Editing a nanobody against a putative anti-sigma factor kinase

The starting design is a nanobody that, as modelled, lays its CDR2 and CDR3 loops across the beta strands of its target, a putative anti-sigma regulatory factor and serine/threonine protein kinase from Chlorobiaceae. Every structure and every verdict on binding here comes from computation, not experiment.

Target sequence: MRCIFSIMPVYDLKLASSFDECRKLRDYLAVMADREGFSQAFFEELELVVKEAFVNAVRHGNGADNEDVPVMLHFDSFTDESGSILLIEVADCGNGFAMYEIENPALSSHDMKLSGRGVFLIGCFAEFMDQVCDETGCRLTLRMRPY

Starting nanobody: QVQLVESGGGSVQAGGSLRLSCAASGNTLSDYAVGWFRQAPGKEREGVAALIEKLGVTYYADSVKGRFTVSLDNAKNTVYLQMNSLKPEDTALYYCAAVKHVSLRERLRPGAYNYWGQGTQVTVSA

Modelled complex:
């Protein structure tokens, strides 16, 4: 599906499913944070959250060594009655596992470390809003409140 | 499964207002993304507004921002589109649509929606 061009800023990012893409991710977030006026402290929280969501998408959604299947990121920044909002969507083209399944302690012993600290870090700074999985992959939606 | 019925269309002079209603049966709209779409003669269907109650967000096409407002009445299971400062270019058949899940990127894309109403005509005269 082709992206429709717009004269307004669009925060869409397509990354290869590879840990090597984390530098591109950080650079993109830095530009967005500067454009939106996010504080340095918030940017650090944002980078931690989005990096962890991206790494999870690479590791479990698209496979760690399948660089041909992209991870798609989308960001919506706006203001509501409670203040500034940032919605973050991270989508993979993996085998359709959900974040709940990654957090399940009944998974193999090798899988327990993958779900614990990363999900905890996301939960420290972001709200889990939705996760939808099917045969073609998973889409995770998070909410943060910029400052 | 949800069934959608639009109402509230009609004719109005430019600068006027109309409120469209989209009543749902079967399932609660608060569990769905709900969109308003329109199609003018000879043109493709385009997104006008979307409401995703679960996320607490509304979205608008640039052409209607500041003039149109989408809202949900949970008690009546009805989504509204308040259209103010109407222009002749707003003349179209307006559709209500719903889908269980929609990506934020595709919130105003007709192809992302599964359930559709029959449409209600809005005509704005110069």
């Amino acid at each position: 599906m082709r992206c429709i061009f717009s004269i307004m800023p669009v925060y869409d990012l397509k990354l290869a499913s590879s840990f090597d893409e984390c530098r591109k991710l950080r650079d993109y977030l830095a530009v967005m944070a500067d454009r939106e006026g996010f504080s340095q402290a918030f940017f650090e929280e944002l980078e931690l959250v989005v990096k962890e969501a991206f790494v999870n998408a690479v590791r479990h959604g698209n496979g760690a060594d399948n660089e041909d299947v992209p991870v798609m990121l989308h960001f919506d920044s706006f203001t509501d009655e409670s203040g500034s909002i940032l919605l973050i969507e991270v989508a993979d083209c993996g085998n359709g596992f959900a974040m709940y399944e990654i957090e399940n302690p009944a998974l193999s012993s090798h899988d327990m470390k993958l779900s614990g600290r990363g999900v905890f870090l996301i939960g420290c700074f972001a709200e889990f809003m939705d996760q939808v999985c099917d045969e073609t992959g998973c889409r995770l939606t998070l909410r943060m409140r910029p400052y | 499964q949800v069934q959608l019925v639009e109402s509230g269309g009609g004719s109005v002079q430019a600068g006027g207002s109309l409120r469209l209603s989209c009543a749902a049966s079967g399932n609660t709209l608060s569990d769905y993304a709900v969109g308003w779409f329109r199609q003018a003669p000879g043109k493709e269907r385009e997104g006008v507004a979307a409401l995703i109650e679960k996320l607490g967000v509304t979205y608008y096409a640039d052409s209607v921002k500041g003039r149109f407002t989408v809202s949900l009445d949970n008690a009546k299971n009805t989504v509204y589109l308040q259209m103010n400062s109407l222009k002749p270019e707003d003349t179209a058949l307006y559709y209500c649509a719903a889908v269980k899940h929609v990506s934020l990127r595709e919130r105003l894309r007709p192809g992302a929606y599964n359930y559709w109403g029959q449409g209600t005509q809005v005509t704005v005269s110069a």

Residues are numbered sequentially along each chain, not by an antibody scheme. In CDR2, Lys54 forms a salt bridge with the target's Asp130, Leu55 lies against Met129 and Thr141, Val57 meets Phe78, and Tyr59 hydrogen-bonds to Asp76. In CDR3, His101 rests on the target's Val132, Ser103 on Arg139, Leu104 on His74, Leu87 and Glu89, and Arg105 on His74, while Arg107 pairs with Asp76. Each round makes one edit to the incumbent, the best design so far.

1. Q: The binder's Leu104, in CDR3, sits against the target's His74, Leu87 and Glu89, with a backbone hydrogen bond to Glu89. What does L104H do? A: The modelled interface deteriorates, and the starting design remains the incumbent. The variant has no reliable placement on the target, so its contacts cannot be read. A flat, polar imidazole is probably a poor substitute for leucine's branched hydrocarbon beside Leu87.

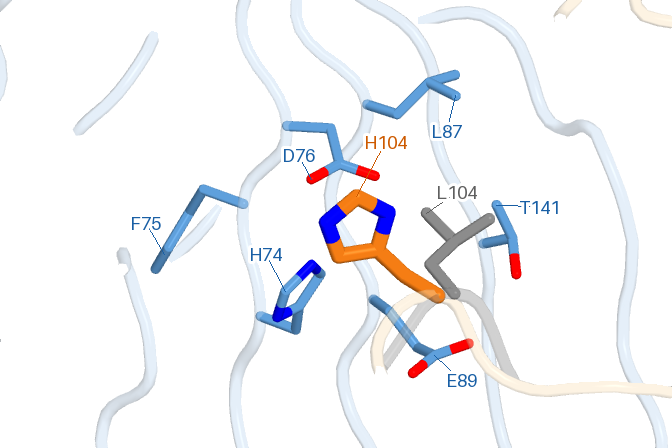
L104H laid onto the earlier design's pose, with the old side chain in gray, the new one in orange and target residues, including His74, Leu87 and Glu89, in blue. Here and below, any dashes link polar atoms that lie close in one sampled model; the discussion ignores those that don't recur across predictions.

2. Q: Ala33, in the binder's CDR1, makes no consistent contact with the target. How does A33P fare? A: The modelled interface deteriorates, and the edit is dropped. The binding arrangement becomes uncertain, with no lost contact at this position to explain it. Proline restricts the backbone and removes an amide hydrogen, so it may disturb the structure supporting the binding loops.

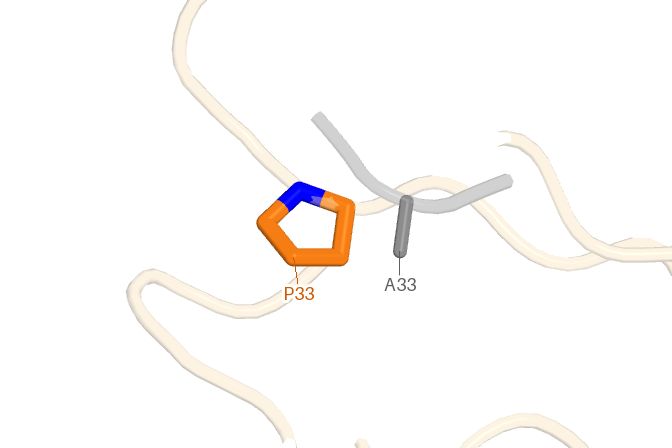
Close-up of A33P, with no target residue near enough to be drawn.

3. Q: Leu104 is still nestled among the target's His74, Leu87 and Glu89. Lysine could pair with a glutamate, so what comes of L104K? A: Again the modelled interface deteriorates, and leucine stays. No dependable pose emerges to show a salt bridge. Taken with the histidine result, this suggests that the spot favors nonpolar packing, and that a nearby acid does not repay the cost of shielding a charge from water.

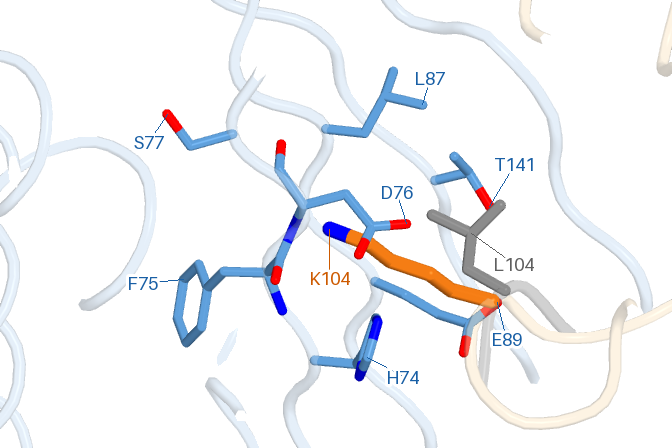
L104K laid onto the earlier design's pose, near the target's His74, Asp76, Leu87 and Glu89.

4. Q: Next along CDR3, Arg105 leans on the target's His74. What happens with R105I? A: This edit makes the modelled interface deteriorate and is set aside. The nanobody cannot be placed with confidence. Isoleucine is shorter than arginine and branches close to the backbone, so it may lack the reach or flexibility to lie along His74.

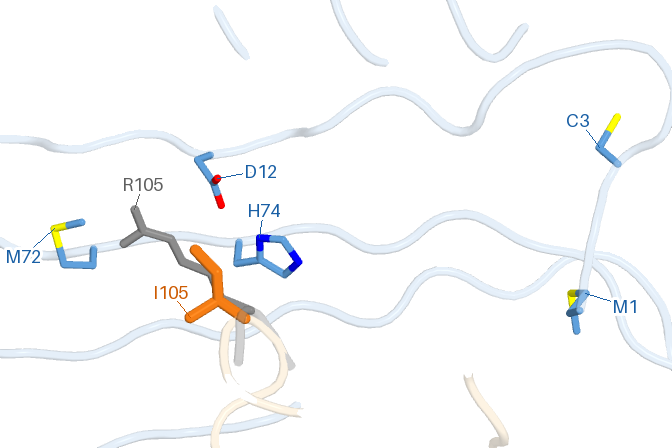
Close-up of R105I with the target's Asp12, Met72 and His74.

5. Q: Arg105 and its contact with the target's His74 are still in place. What about R105M? A: The modelled interface improves, and this variant becomes the incumbent. The pose shifts, and Met105 touches the target's Met72 as well as His74. Methionine and isoleucine are both nonpolar, so shape is the likelier difference: like arginine, methionine offers a long, flexible chain with no branch near the backbone.

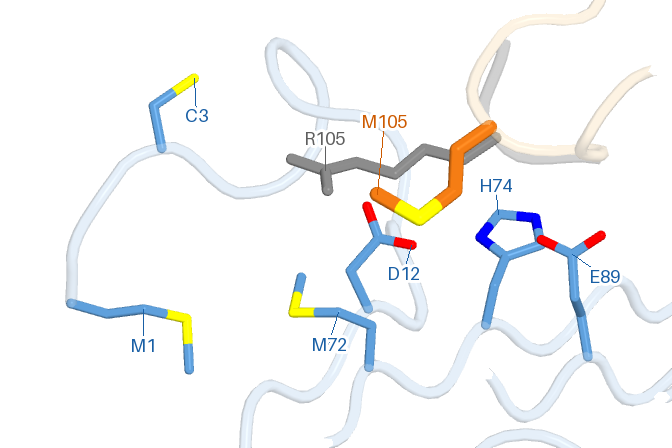
Close-up of R105M with the target's Asp12, Met72, His74 and Glu89.

6. Q: The binder's Ser103, in CDR3, lies against the target's Arg139. An aromatic ring can stack on arginine, so how does S103F turn out? A: The modelled interface deteriorates, and serine is retained. The variant finds no trustworthy position on the target. The likely trouble is size, since a phenyl ring needs far more room than serine where the loop runs close to the strands.

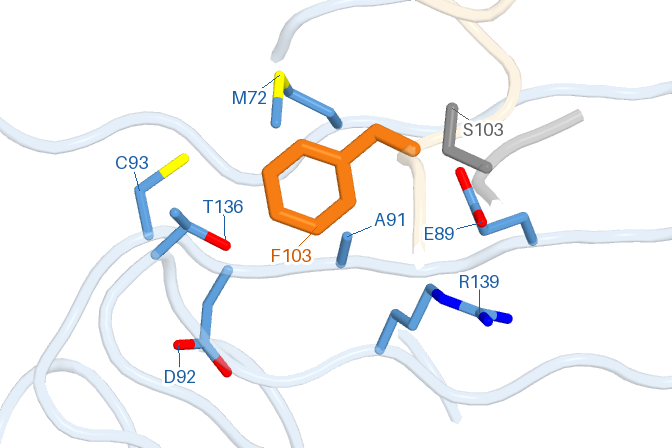
Close-up of S103F with the target's Glu89, Ala91, Thr136 and Arg139.

7. Q: In CDR2, Leu55 contacts the target's Met129 and Thr141. What follows from L55Y? A: The modelled interface improves greatly, and Tyr55 joins Met105 in the incumbent. Tyrosine keeps the old partners, adds contact with the target's Leu87 and Asp130, hydrogen-bonds to Asp130, and makes a backbone hydrogen bond with Arg143. As the pose shifts, the binder's Val57 reaches Leu87 and its Tyr59 meets Phe78. A broad ring with a polar tip seems to suit this nonpolar patch with charged edges, though some of the gain may come from the resettling of CDR2 as a whole.

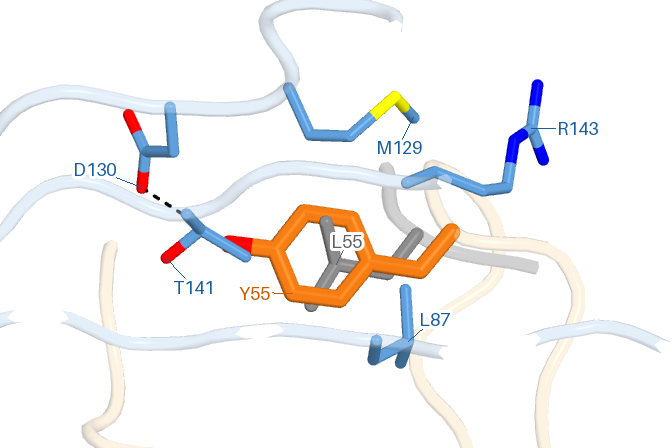
Close-up of L55Y with the target's Leu87, Met129, Asp130, Thr141 and Arg143.

8. Q: Val102, in the binder's CDR3, now has a backbone hydrogen bond with the target's Arg139. What is the effect of V102Q? A: The modelled interface deteriorates, so the incumbent stands. Gln102 preserves the backbone bond, but its amide finds no new partner. The pose moves, the binder's Met105 gains contact with the target's Glu89, and Tyr55 no longer presses against Asp130. These changes give no clear cause, though a branched nonpolar residue may hold the loop in shape better.

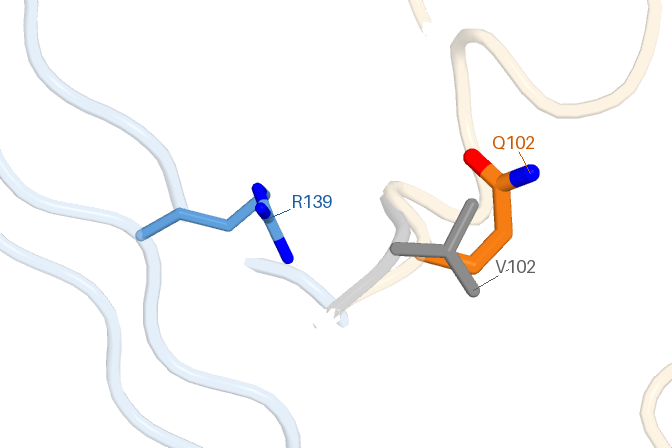
Close-up of V102Q with the target's Arg139.

9. Q: Val102 retains its backbone bond to the target's Arg139. Where does V102I lead? A: Here the modelled interface improves, and Ile102 is carried forward. The contacts do not explain why: isoleucine only grazes the target's Glu89 and Arg139, and the backbone bond is no longer seen. Tyr55 also stops pressing against Asp130, as it does with glutamine, so that loss cannot separate the two outcomes. Isoleucine keeps valine's branching and adds a little bulk, which may support the loop from within.

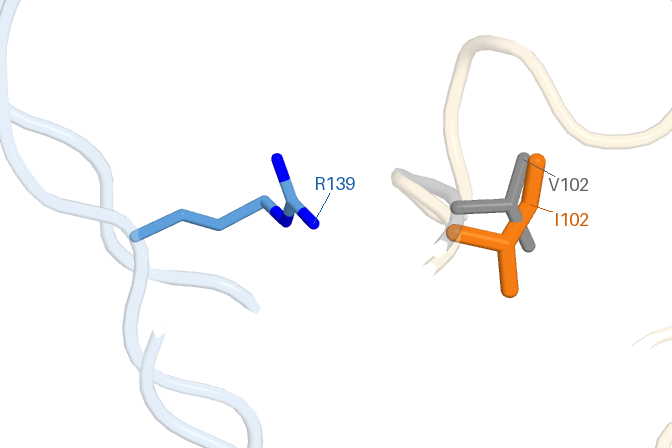
Close-up of V102I with the target's Arg139.

10. Q: Thr58, in the binder's CDR2, just brushes the target's Phe78. What does T58M bring? A: The modelled interface is essentially unchanged, and the incumbent keeps threonine. Met58 makes the same glancing contact with Phe78. Its extra nonpolar length apparently finds no useful surface to cover.

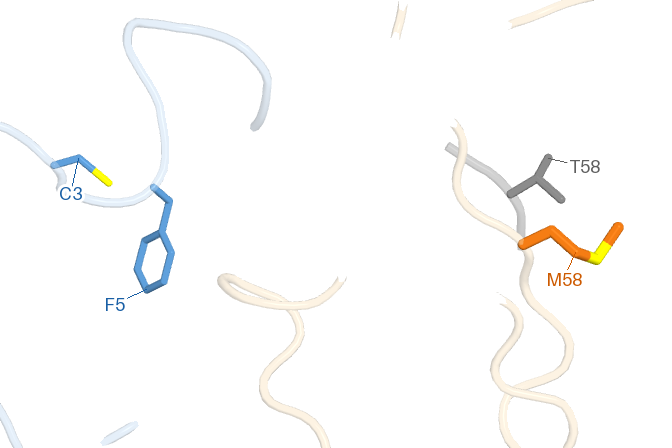
Close-up of T58M with the target's Cys3 and Phe5.

11. Q: With Thr58 still at the fringe of the target's Phe78, how does the polar edit T58N compare? A: The modelled interface holds about level, and the edit is not adopted. Asn58 also only skims Phe78. Three different side chains give much the same result, suggesting that this position contributes little, although its neighbors Val57 and Tyr59 both engage the target.

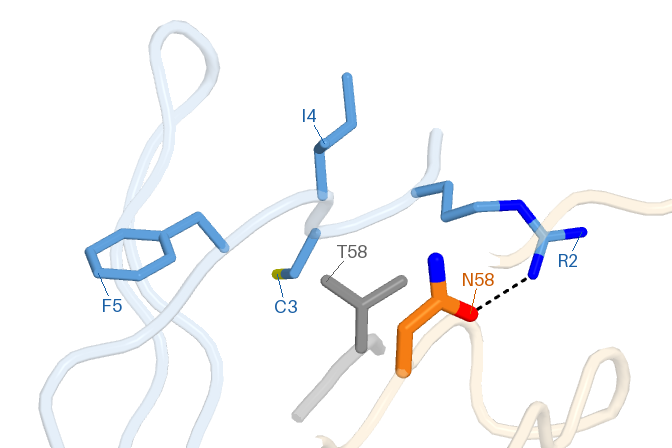
Close-up of T58N with the target's Arg2, Cys3, Ile4 and Phe5.

12. Q: The binder's His101, in CDR3, hydrogen-bonds to the target's Asp130 and rests on Val132. What results from H101S? A: The modelled interface deteriorates, and histidine remains. Ser101 hydrogen-bonds to both Asp130 and Arg139 but gives up the contact with Val132. The pose also shifts, and the binder's Tyr55 loses its backbone bond with Arg143. The ring probably supplies packing that steadies the arrangement, and a new hydrogen bond does not make up for it.

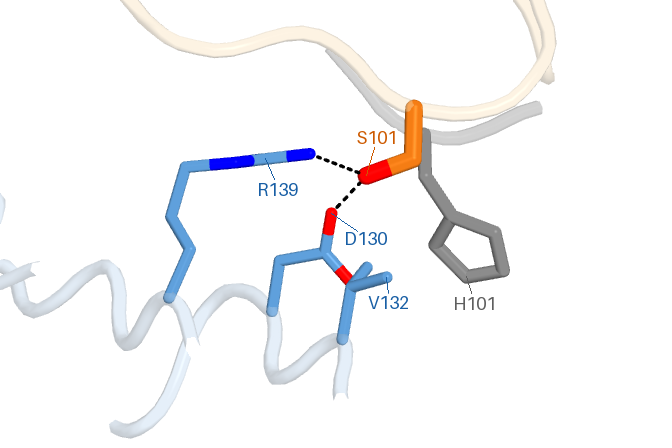
Close-up of H101S with the target's Asp130, Val132 and Arg139.

13. Q: Tyr55 now covers the target's Leu87, Met129 and Thr141 and has its backbone bond with Arg143. Aspartate could pair with that arginine, so what does Y55D do? A: The modelled interface deteriorates sharply, and tyrosine is kept. No convincing pose remains. Aspartate would leave the nonpolar patch poorly covered and put a negative charge near the target's Asp130. The order of tyrosine, then leucine, then aspartate fits a site that rewards broad hydrophobic coverage.

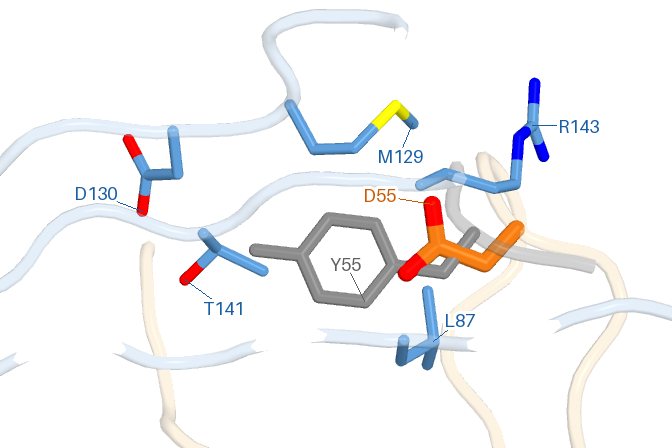
Y55D laid onto the earlier design's pose, near the target's Leu87, Met129, Asp130, Thr141 and Arg143.

14. Q: In the present incumbent, Ser103 hydrogen-bonds to the target's Glu89 while still touching Arg139. How does S103F fare in this setting? A: The modelled interface deteriorates severely, and the incumbent is unchanged. Once more the placement is unreliable. Crowding is still the likely cause, and phenylalanine also lacks a hydroxyl to offer Glu89, which may help explain the larger setback this time.

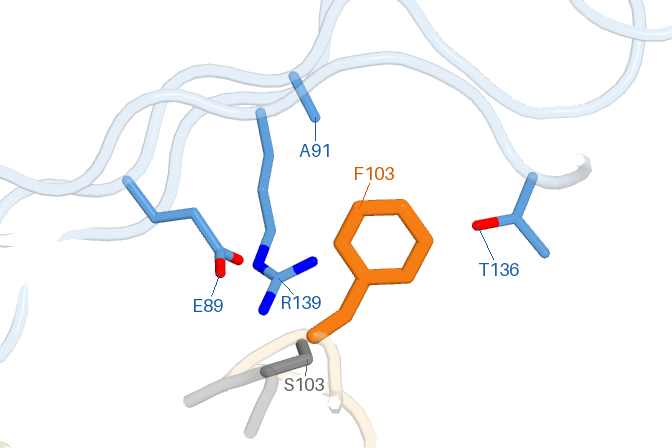
Close-up of S103F with the target's Glu89, Ala91, Thr136 and Arg139.

15. Q: The binder's Met105 now touches only the target's His74. What happens when M105R restores the original residue? A: The modelled interface improves, and this variant takes over as the incumbent. Arg105 keeps the His74 contact and forms a salt bridge with the target's Asp12, which it lacks in the starting design. The binder's Val57 also gains contact with Ile85. Since round 5, Tyr55 and Ile102 have arrived and the pose has moved, plausibly bringing Asp12 within reach while methionine has lost its contact with Met72. The better side chain here seems to depend on how the rest of the binder sits.

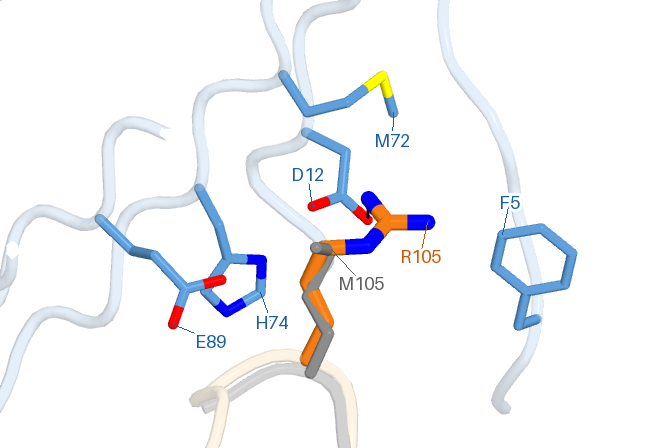
Close-up of M105R with the target's Asp12, Met72, His74 and Glu89.

The best design overall is the one from round 15. It differs from the start only by L55Y and V102I, yet its modelled interface is far better and is predicted with confidence.

Final nanobody: QVQLVESGGGSVQAGGSLRLSCAASGNTLSDYAVGWFRQAPGKEREGVAALIEKYGVTYYADSVKGRFTVSLDNAKNTVYLQMNSLKPEDTALYYCAAVKHISLRERLRPGAYNYWGQGTQVTVSA

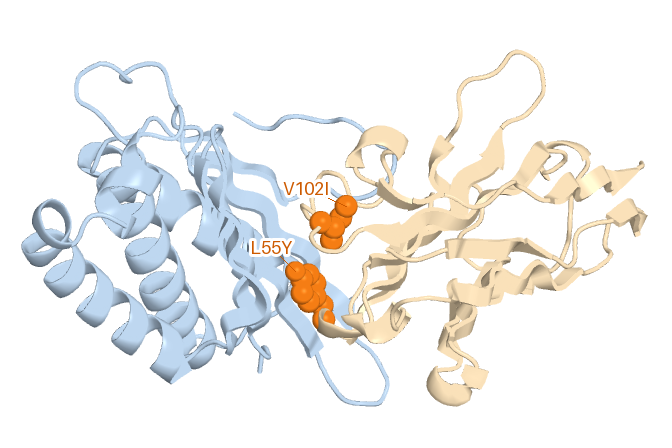
The whole final complex, with the target in pale blue, the binder in pale orange and the side chains that differ from the start as orange spheres.

What does this target want from a binder? The predictions favor nonpolar cover over the strands around its Leu87, with polar partners for the surrounding charges. In CDR2, that means a large aromatic at binder position 55, where tyrosine spans the target's Leu87, Met129 and Thr141. Val57 lies on Phe78, Ile85 and Leu87, while Tyr59 and CDR3's Arg107 engage Asp76, although these three binder positions go untested. Position 58 appears tolerant.

In CDR3, the predictions favor histidine at 101 for the target's Asp130 and Val132, a branched nonpolar residue at 102, a small hydroxyl at 103 for Glu89, and leucine at 104 against His74, Leu87 and Glu89. Position 105 suits a long, flexible chain along His74, preferably arginine when Asp12 is within reach. They disfavor proline at 33, aspartate at 55, serine at 101, glutamine at 102, a bulky ring at 103, polar or charged replacements at 104, and isoleucine at 105.